# Substitutions in a minibinder against a DUF4019 protein

The target is a DUF4019 domain-containing protein from an unclassified Pseudoalteromonas.

Target sequence: MKKQCVLLVFMVFATFNLQANEEQTAATQWLALVDSGDYSLSWQHSGTFFKENVSQDLWVSKLGEVRNPLGDVKSRQQLNRKTFDSLPQLPKGEYVLLQFNTDFANRSESTETVTLKKSDQKWLVIGYFIQ

Starting binder sequence: DEIEEIKKKAKRLLKRLARYAYELISDNNLSEEREKELMRLIDETTEELKKLAEELESSGNKEKEKIGEEIKAKMKFFFPPQ

Modelled complex:
């Protein structure tokens, strides 16, 4: 009786954590490619909608222009997470925006925003910018 | 001097777009009304930037055409592709 109640609570937490962990894990794995300078791979692992609208060469060039001057990541802390069922200029869907406070070797207190879209039961990065 | 005014306008619009996007994600207490307004403002600012980029790319001036291409590239970074 108590064993089944603990299992139910654990399954609910596990399911909720799996969904939140899925988009966070996807973003973290994608950011690791960017942090290591693997910009071509970051494009390859982005969402299909993004890849159809942004060429790999453009992505690599522009991401390099943004990230190369900043240097290595010294720290990154997630600030916020928001979900949307629509975003401007995009079809209706499942979207998550993650915001990070990031210190780079050459610039402190930068804000990174990672946009993810769920497609075919997977969370894939479809946008990234730094302020 | 004309080129500099175009660059200033583009920079102002891109900064405005970034401010709206920042507010949309950073404030967890946005009213539904404010959220819809931010979505509309982002749409309008994005359309302004698209129009400016298209005008520059069709201008026949190589320096203006390059600025238009740069605006389009930067917009693909801010929110998902157009």
């Amino acid at each position: 009786m108590k064993k089944q109640c603990v299992l139910l609570v654990f399954m609910v937490f596990a399911t909720f954590n799996l969904q939140a962990n899925e988009e966070q894990t996807a973003a973290t794995q994608w950011l690791a490619l960017v942090d290591s300078g693997d910009y071509s791979l970051s494009w390859q692992h982005s969402g299909t909608f993004f890849k159809e609208n942004v060429s790999q060469d453009l992505w690599v060039s522009k991401l390099g222009e943004v990230r190369n001057p900043l240097g290595d990541v010294k720290s990154r802390q997630q600030l916020n997470r928001k979900t949307f069922d629509s975003l401007p200029q995009l079809p209706k869907g499942e979207y998550v925006l993650l915001q990070f406070n990031t210190d780079f070797a050459n610039r402190s207190e930068s804000t990174e925003t990672v946009t993810l879209k769920k497609s075919d039961q997977k969370w894939l990065v479809i946008g990234y910018f730094i302020q | 001097d004309e080129i500099e005014e175009i660059k200033k306008k583009a920079k102002r619009l891109l900064k405005r777009l970034a401010r709206y996007a920042y507010e949309l994600i950073s404030d967890n207490n946005l009213s539904e009304e404010r959220e819809k307004e931010l979505m509309r403002l982002i749409d309008e600012t994005t359309e302004e930037l698209k129009k400016l980029a298209e005008e520059l790319e069709s201008s026949g001036n190589k320096e203006k055409e390059k600025i238009g291409e740069e605006i389009k590239a930067k917009m693909k970074f801010f929110f998902p592709p157009q």

All structures and binding changes described here are computed predictions, and none was measured in the lab.

## E35->D/P81->R

Is the E35->D/P81->R candidate predicted to bind better or worse than the starting design, our first baseline? Far worse, so the baseline stays.

In the baseline, binder E35 in helix 2 grazes target K82 and F84, while binder P81 in the C-terminal loop rests against target N53. The candidate cannot be placed reliably on the target, so its contacts are unknown. A long, charged arginine may fit poorly where a compact proline sat, but either substitution could be responsible.

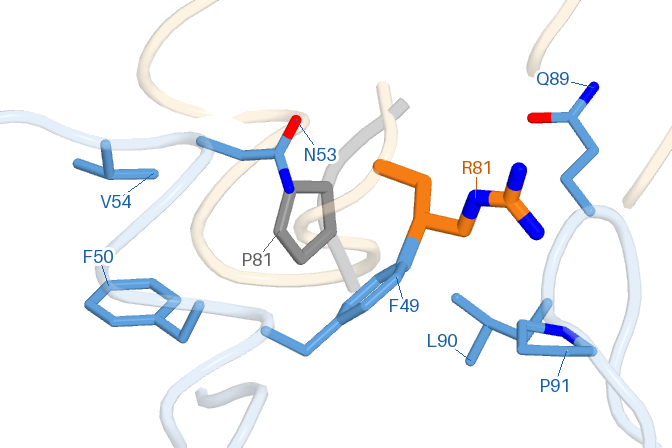
P81->R, with the old side chain in gray, the new one in orange, and target residues including N53, Q89 and L90 in blue. Dashes in these pictures mark polar contacts in a single prediction; only those that persist from model to model count as bonds in the text.

## D27->E

Does D27->E weaken binding? Yes, predicted binding falls sharply, and D27 is kept.

Binder D27 lies in the loop after helix 1 and has a backbone hydrogen bond with target K82. With glutamate, no dependable complex emerges. Both residues are negative, which suggests that this loop depends on aspartate's shorter shape as well as any effect of charge.

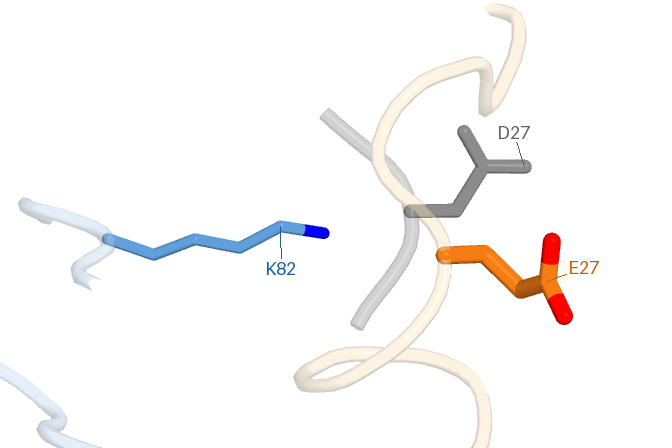
D27->E beside target K82.

## K76->R

True or false: with K76->R, the binder no longer binds as well as the baseline? False; it is predicted to bind about as well, and the baseline is unchanged.

Binder K76 in helix 3 leans on target V54. Arginine keeps that contact, touches target N53 and hydrogen-bonds to its backbone. Elsewhere, binder K50 loses its hydrogen bond to target Q89. The gains and the loss may cancel, and either long, basic side chain appears acceptable here.

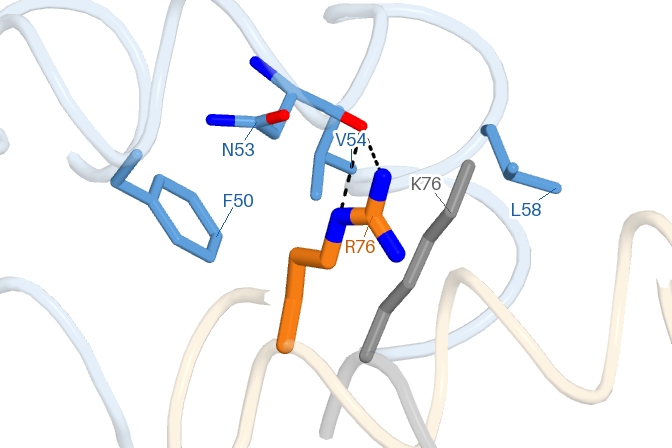
K76->R among target F50, N53, V54 and L58.

## L24->R

Does L24->R strengthen binding to the target? No, modelled binding gets much weaker, and the substitution is dropped.

Binder L24 in helix 1 lies against target F84 and has a backbone hydrogen bond with target K82. The arginine candidate has no trustworthy placement. Leucine offers a nonpolar surface to the phenylalanine ring, whereas arginine probably covers it less well and brings a positive charge near the target's lysine.

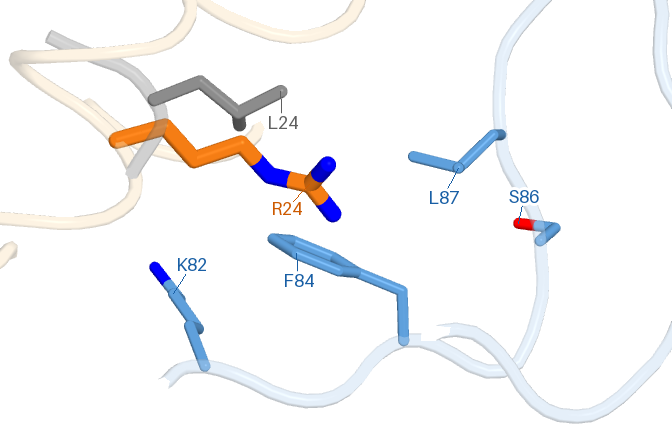
L24->R near target K82, F84, S86 and L87.

## R19->H/E70->Q

Will R19->H/E70->Q let the binder engage the target more strongly? No, it is expected to engage less strongly, so neither substitution is kept.

Binder R19 in helix 1 only brushes target Q131. Binder E70 in helix 3 forms a salt bridge with target K62, though it also sits near the negative target E65. Neutral glutamine would remove both the attraction and the repulsion. Losing the salt bridge is a plausible cost, but the new complex is too uncertain to inspect, and R19->H may contribute.

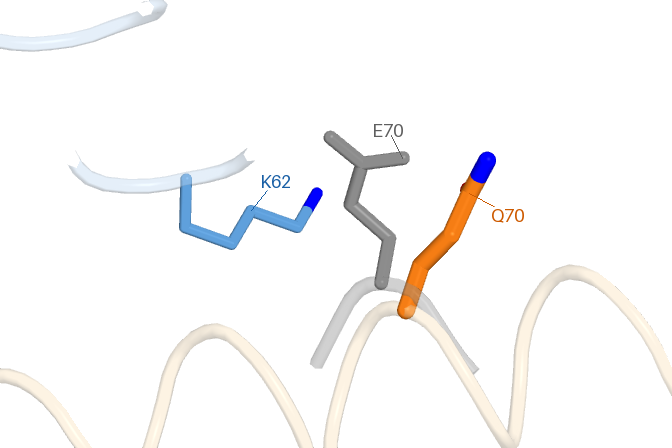
E70->Q beside target K62.

## P81->A

If you ordered the P81->A candidate, should you expect better or worse binding than the baseline? Neither; the prediction is about the same, and proline stays.

Binder P81 contacts target N53, while alanine makes only glancing contact with target F49 and L90. In this baseline, the proline ring seems dispensable when another small residue takes its place.

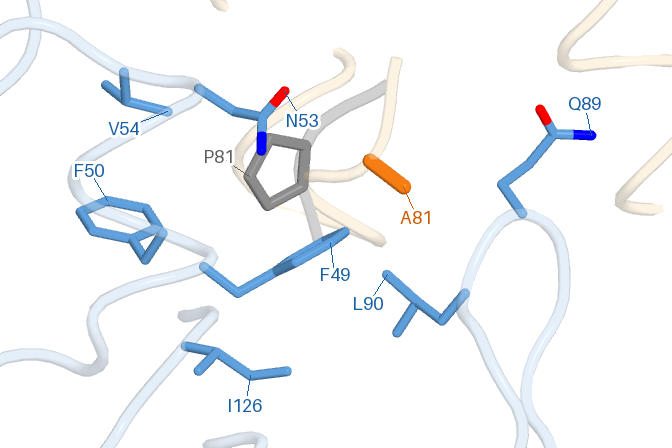
P81->A with target residues including F49, N53 and L90.

## M39->E/E70->K

Does M39->E/E70->K weaken binding? Yes, computed binding is much weaker, and the baseline holds.

Binder M39 in helix 2 covers a nonpolar patch formed by target F84, L87 and P88, where burying a glutamate would probably be costly. At binder position 70, lysine would turn the salt bridge with target K62 into a meeting of positive charges. Both explanations are reasonable, but the substitutions come together and yield no reliable bound arrangement, so their effects cannot be separated.

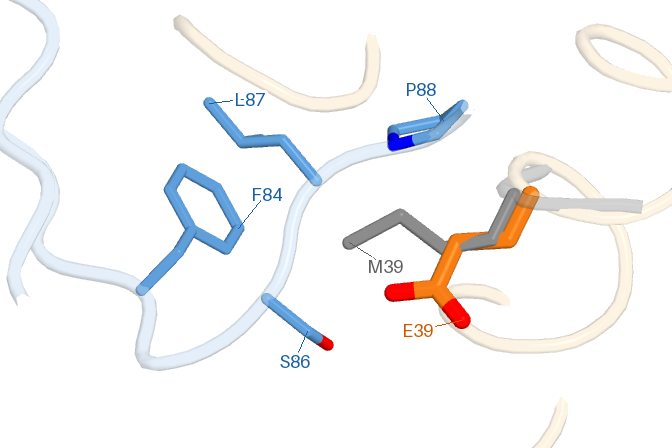
M39->E, overlaid on the earlier design's pose, near target F84, S86, L87 and P88.

## E69->R/F78->N

True or false: E69->R/F78->N leaves the binder binding less well than the baseline? False; it is predicted to bind better, and this candidate becomes the baseline.

Binder position 69 in helix 3 has no lasting target contact as either glutamate or arginine. In the C-terminal loop, binder F78 presses against target F129, which asparagine only skims. Nearby, binder P80 gains contact with target Q89 and binder P81 with target L90, while binder Y22 loses target T111.

A smaller residue at position 78 may let the loop settle more favorably. Neither substitution is tried alone, however, so the gain belongs to the pair.

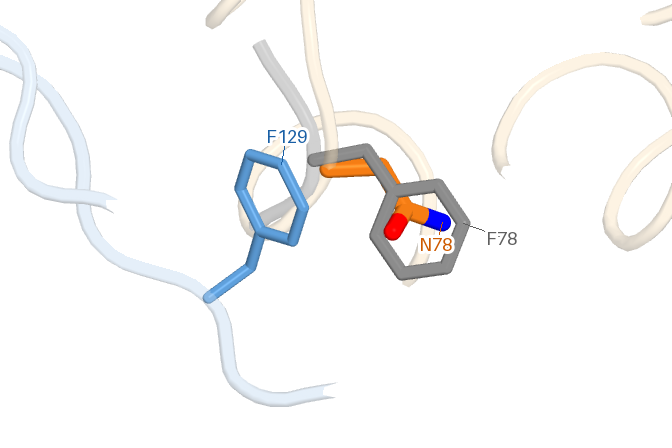
F78->N beside target F129.

## A10->G

Does A10->G strengthen the binder's hold on the target? Yes, predicted binding strengthens greatly. A10->G joins E69->R/F78->N in the new baseline.

Binder position 10 in helix 1 makes no persistent contact with the target before or after. The differences appear elsewhere: binder Y22 gains packing against target T111 and Q131, and binder F77 reaches target L63, while binder S26 loses its hydrogen bond to target Q99.

Removing a methyl group might let the helices adjust against each other. Glycine usually destabilizes a helix, though, and the contacts do not establish why it helps here.

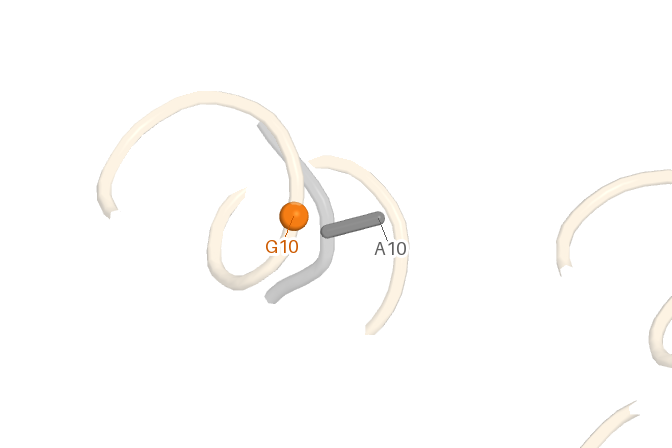
A10->G, with no target residue close enough to be drawn.

## I42->M/F77->M

Will I42->M/F77->M make the binder engage more strongly? No, far less strongly in the prediction, so the baseline keeps I42 and F77.

In helix 2, binder position 42 touches target P88 with either side chain. Binder F77, in the C-terminal loop, lies against target W59, K62 and L63, and methinine retains W59 and K62 but misses L63. Binder F79 also loses target L87, and binder P80 loses target P88 and Q89. The rigid aromatic ring may help seat the whole loop, although I42->M could also disturb the packing around target P88.

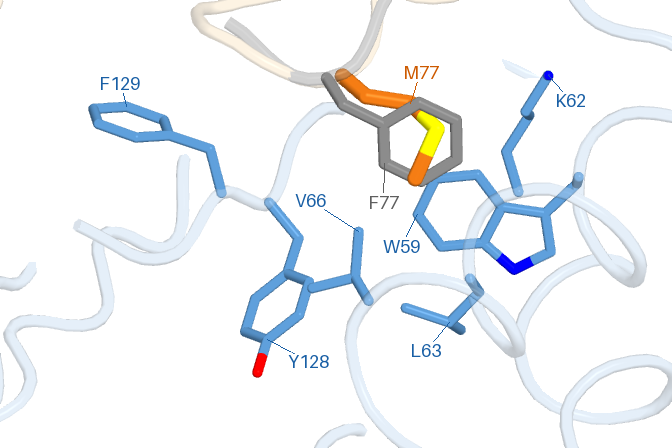
F77->M with target residues including W59, K62 and L63.

## K76->F

Before ordering K76->F, would you expect it to bind better or worse than the baseline? Worse; modelled binding drops, and lysine is retained.

In the current baseline, binder K76 hydrogen-bonds to the backbone of target N53 and touches target V54 and L58. Phenylalanine nestles against target F49, F50, N53 and V54, and its backbone hydrogen-bonds to that of target Y128.

The binder shifts, however. Its F77 loses target L63 and its F79 loses target L87. Binder I25 trades a backbone hydrogen bond with target N80 for packing against target N80 and K82, and binder S26 regains its bond to target Q99. The new local contacts apparently fail to repay the disturbance elsewhere.

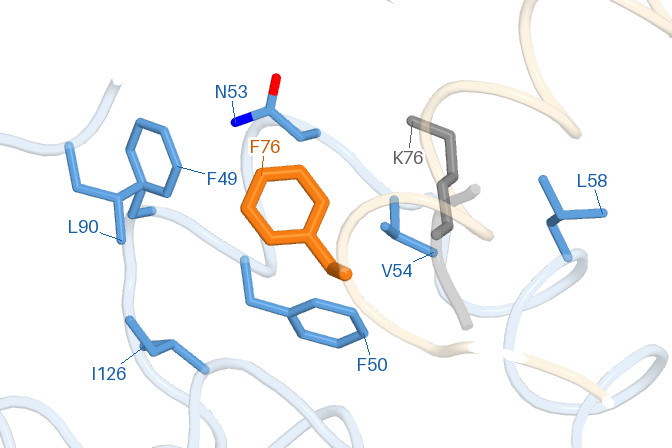
K76->F with target residues including F49, F50, N53 and V54.

## P81->L

Does P81->L weaken binding? Yes, the predicted loss is large, and the candidate is set aside.

Binder P81 now sits against target L90, T115, I126 and G127. Leucine finds no stable contact, and the binder moves. Its A18 loses a backbone hydrogen bond with target Q131, and its F77 and F79 lose target L63 and L87, respectively. Binder S26 gains a hydrogen bond to target Q99, and binder K76 packs against target N53.

Alanine is tolerated here in the starting design, while the candidate containing arginine fares badly. Together, these results suggest a preference for a compact side chain.

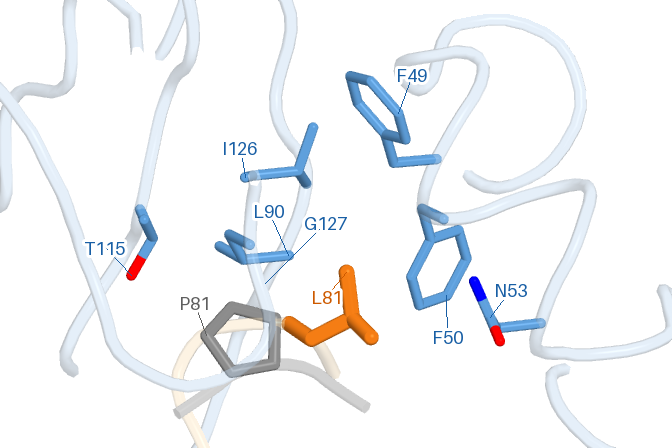
P81->L with target residues including L90, T115, I126 and G127.

## A21->V

True or false: with A21->V, the binder falls short of the baseline? True, it is computed to bind much less well, so alanine stays.

Binder A21 in helix 1 hardly reaches target F129, and valine makes fuller contact. Binder K76 also gains packing against target N53. Yet binder I25 loses its backbone hydrogen bond with target N80, and binder P80 loses target P88 and Q89. The branched valine may act as a wedge, making its own contact at the expense of the surrounding fit.

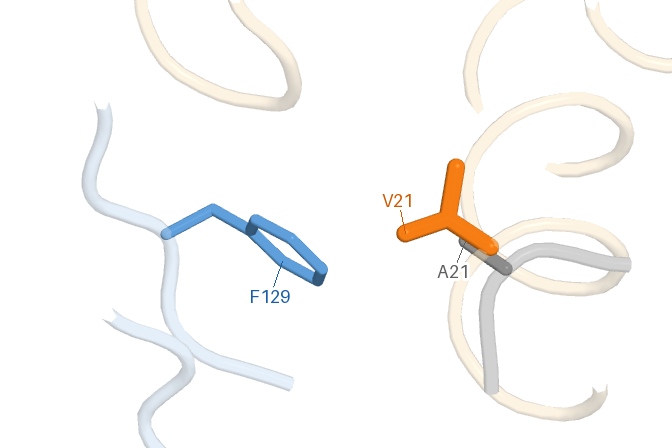
A21->V beside target F129.

## M39->L

Does M39->L strengthen binding? No, predicted binding stays about the same, and the baseline keeps methionine.

Leucine covers target F84 and P88, just as binder M39 does. Binder D43 gains contact with target P88, while binder I25 loses its backbone hydrogen bond with target N80. This patch seems to accept either nonpolar side chain, a reading that also fits the poor result for the pair containing M39->E.

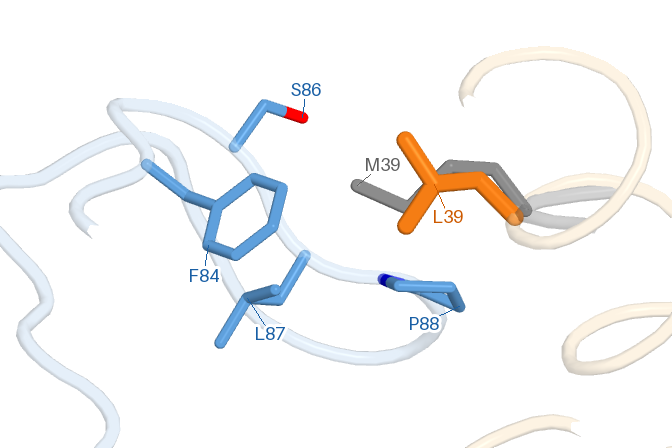
M39->L near target F84, S86, L87 and P88.

## Q82->E

Will Q82->E let the binder grip the target more strongly? No, the modelled grip is far weaker, and glutamine is kept.

Binder Q82 ends the chain and only lightly touches target N53 and Q89. With glutamate, the binder has no well-defined position on the target. Another negative charge beside the terminal carboxylate may be unfavorable, but such faint contacts do not explain so large a loss.

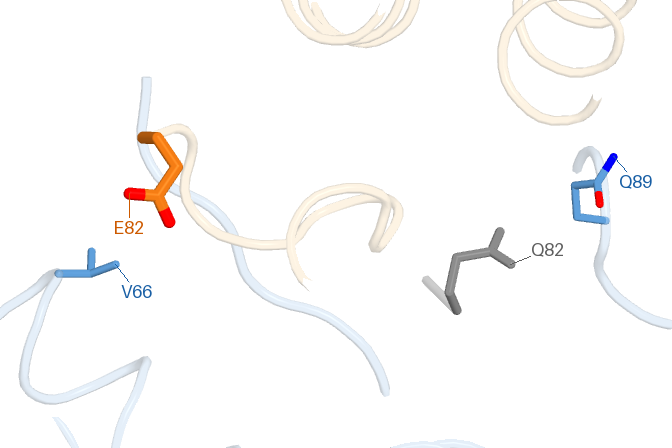
Q82->E, overlaid on the earlier design's pose, with target V66 and Q89.

## F79->H

Suppose you are considering an order for F79->H: does it bind better or worse than the baseline? Much worse, according to the prediction, so F79 stays.

Binder F79 reaches from the C-terminal loop to target L87, L97 and F129, all hydrophobic. No convincing complex is found with histidine. Its ring is smaller and more polar, so it probably fills this site less well and leaves its nitrogens without hydrogen-bond partners.

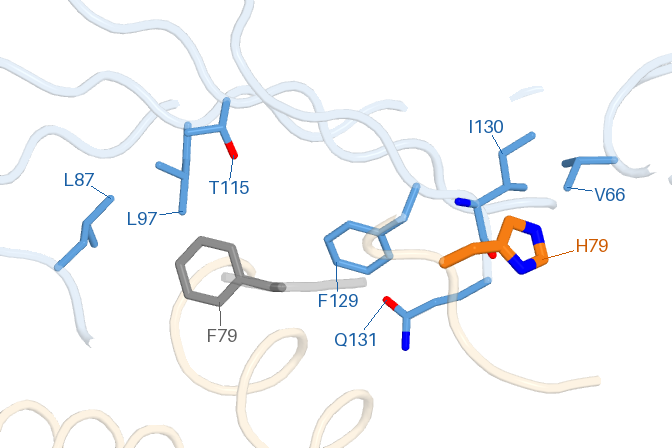
F79->H, overlaid on the earlier design's pose, with target residues including L87, L97 and F129.

## K50->M

Does K50->M weaken binding? Yes, expected binding drops steeply, and the baseline is unchanged.

Binder K50 in helix 2 hydrogen-bonds to target Q89, as do binder D43 and E47. Methionine has a similar reach but lacks lysine's charged donor group, and the candidate's placement is unresolved. The missing bond may matter, but it also disappears with K76->R at little predicted cost. Lysine's charge may therefore contribute as well, perhaps by balancing the nearby acidic residues.

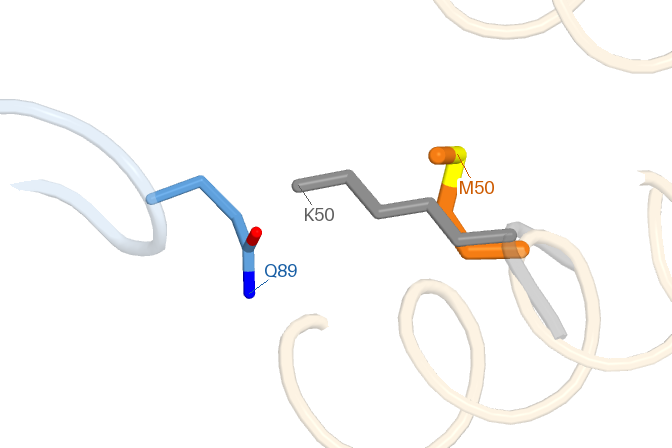
K50->M, overlaid on the earlier design's pose, beside target Q89.

## A10->G/E69->R/F78->N and what the target wants

The best design overall carries A10->G/E69->R/F78->N. It is predicted to bind far better than the starting design, and its interface is modelled with confidence.

Final binder sequence: DEIEEIKKKGKRLLKRLARYAYELISDNNLSEEREKELMRLIDETTEELKKLAEELESSGNKEKEKIGREIKAKMKFNFPPQ

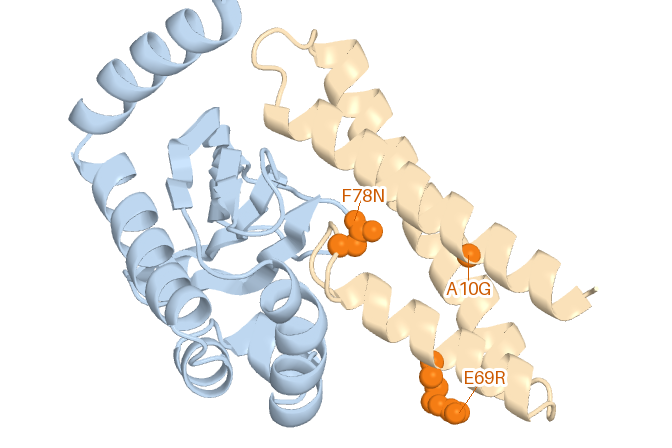
The final complex, with the target in pale blue, the binder in pale orange, and side chains that differ from the start as orange spheres.

The predictions favor hydrophobic side chains at the main packing sites. Binder L24 and M39 cover target F84, with leucine also acceptable at position 39. Binder F79 meets target L87, L97 and F129, and binder F77 lies along target W59, K62 and L63, although F77 is changed only as part of a pair. Binder Y22, I25, I42 and P80 add further packing, with their individual importance untested.

Polar contacts surround these sites. Binder A18, L24, I25, D27 and N28 supply hydrogen bonds to the target's strands, mostly involving backbone atoms, while binder D43, E47 and K50 converge on target Q89. The predictions favor keeping binder D27, K50 and Q82, a long basic residue at position 76, and compact residues at positions 21 and 81. Keeping binder E70 acidic also looks sensible, though that evidence comes only from paired substitutions.

They disfavor charge or polarity on the hydrophobic patches, and added bulk that wins a local contact while unsettling others. The predicted gains come from substitutions whose new side chains touch the target little or not at all, which suggests that this target rewards a binder that seats its existing contacts well.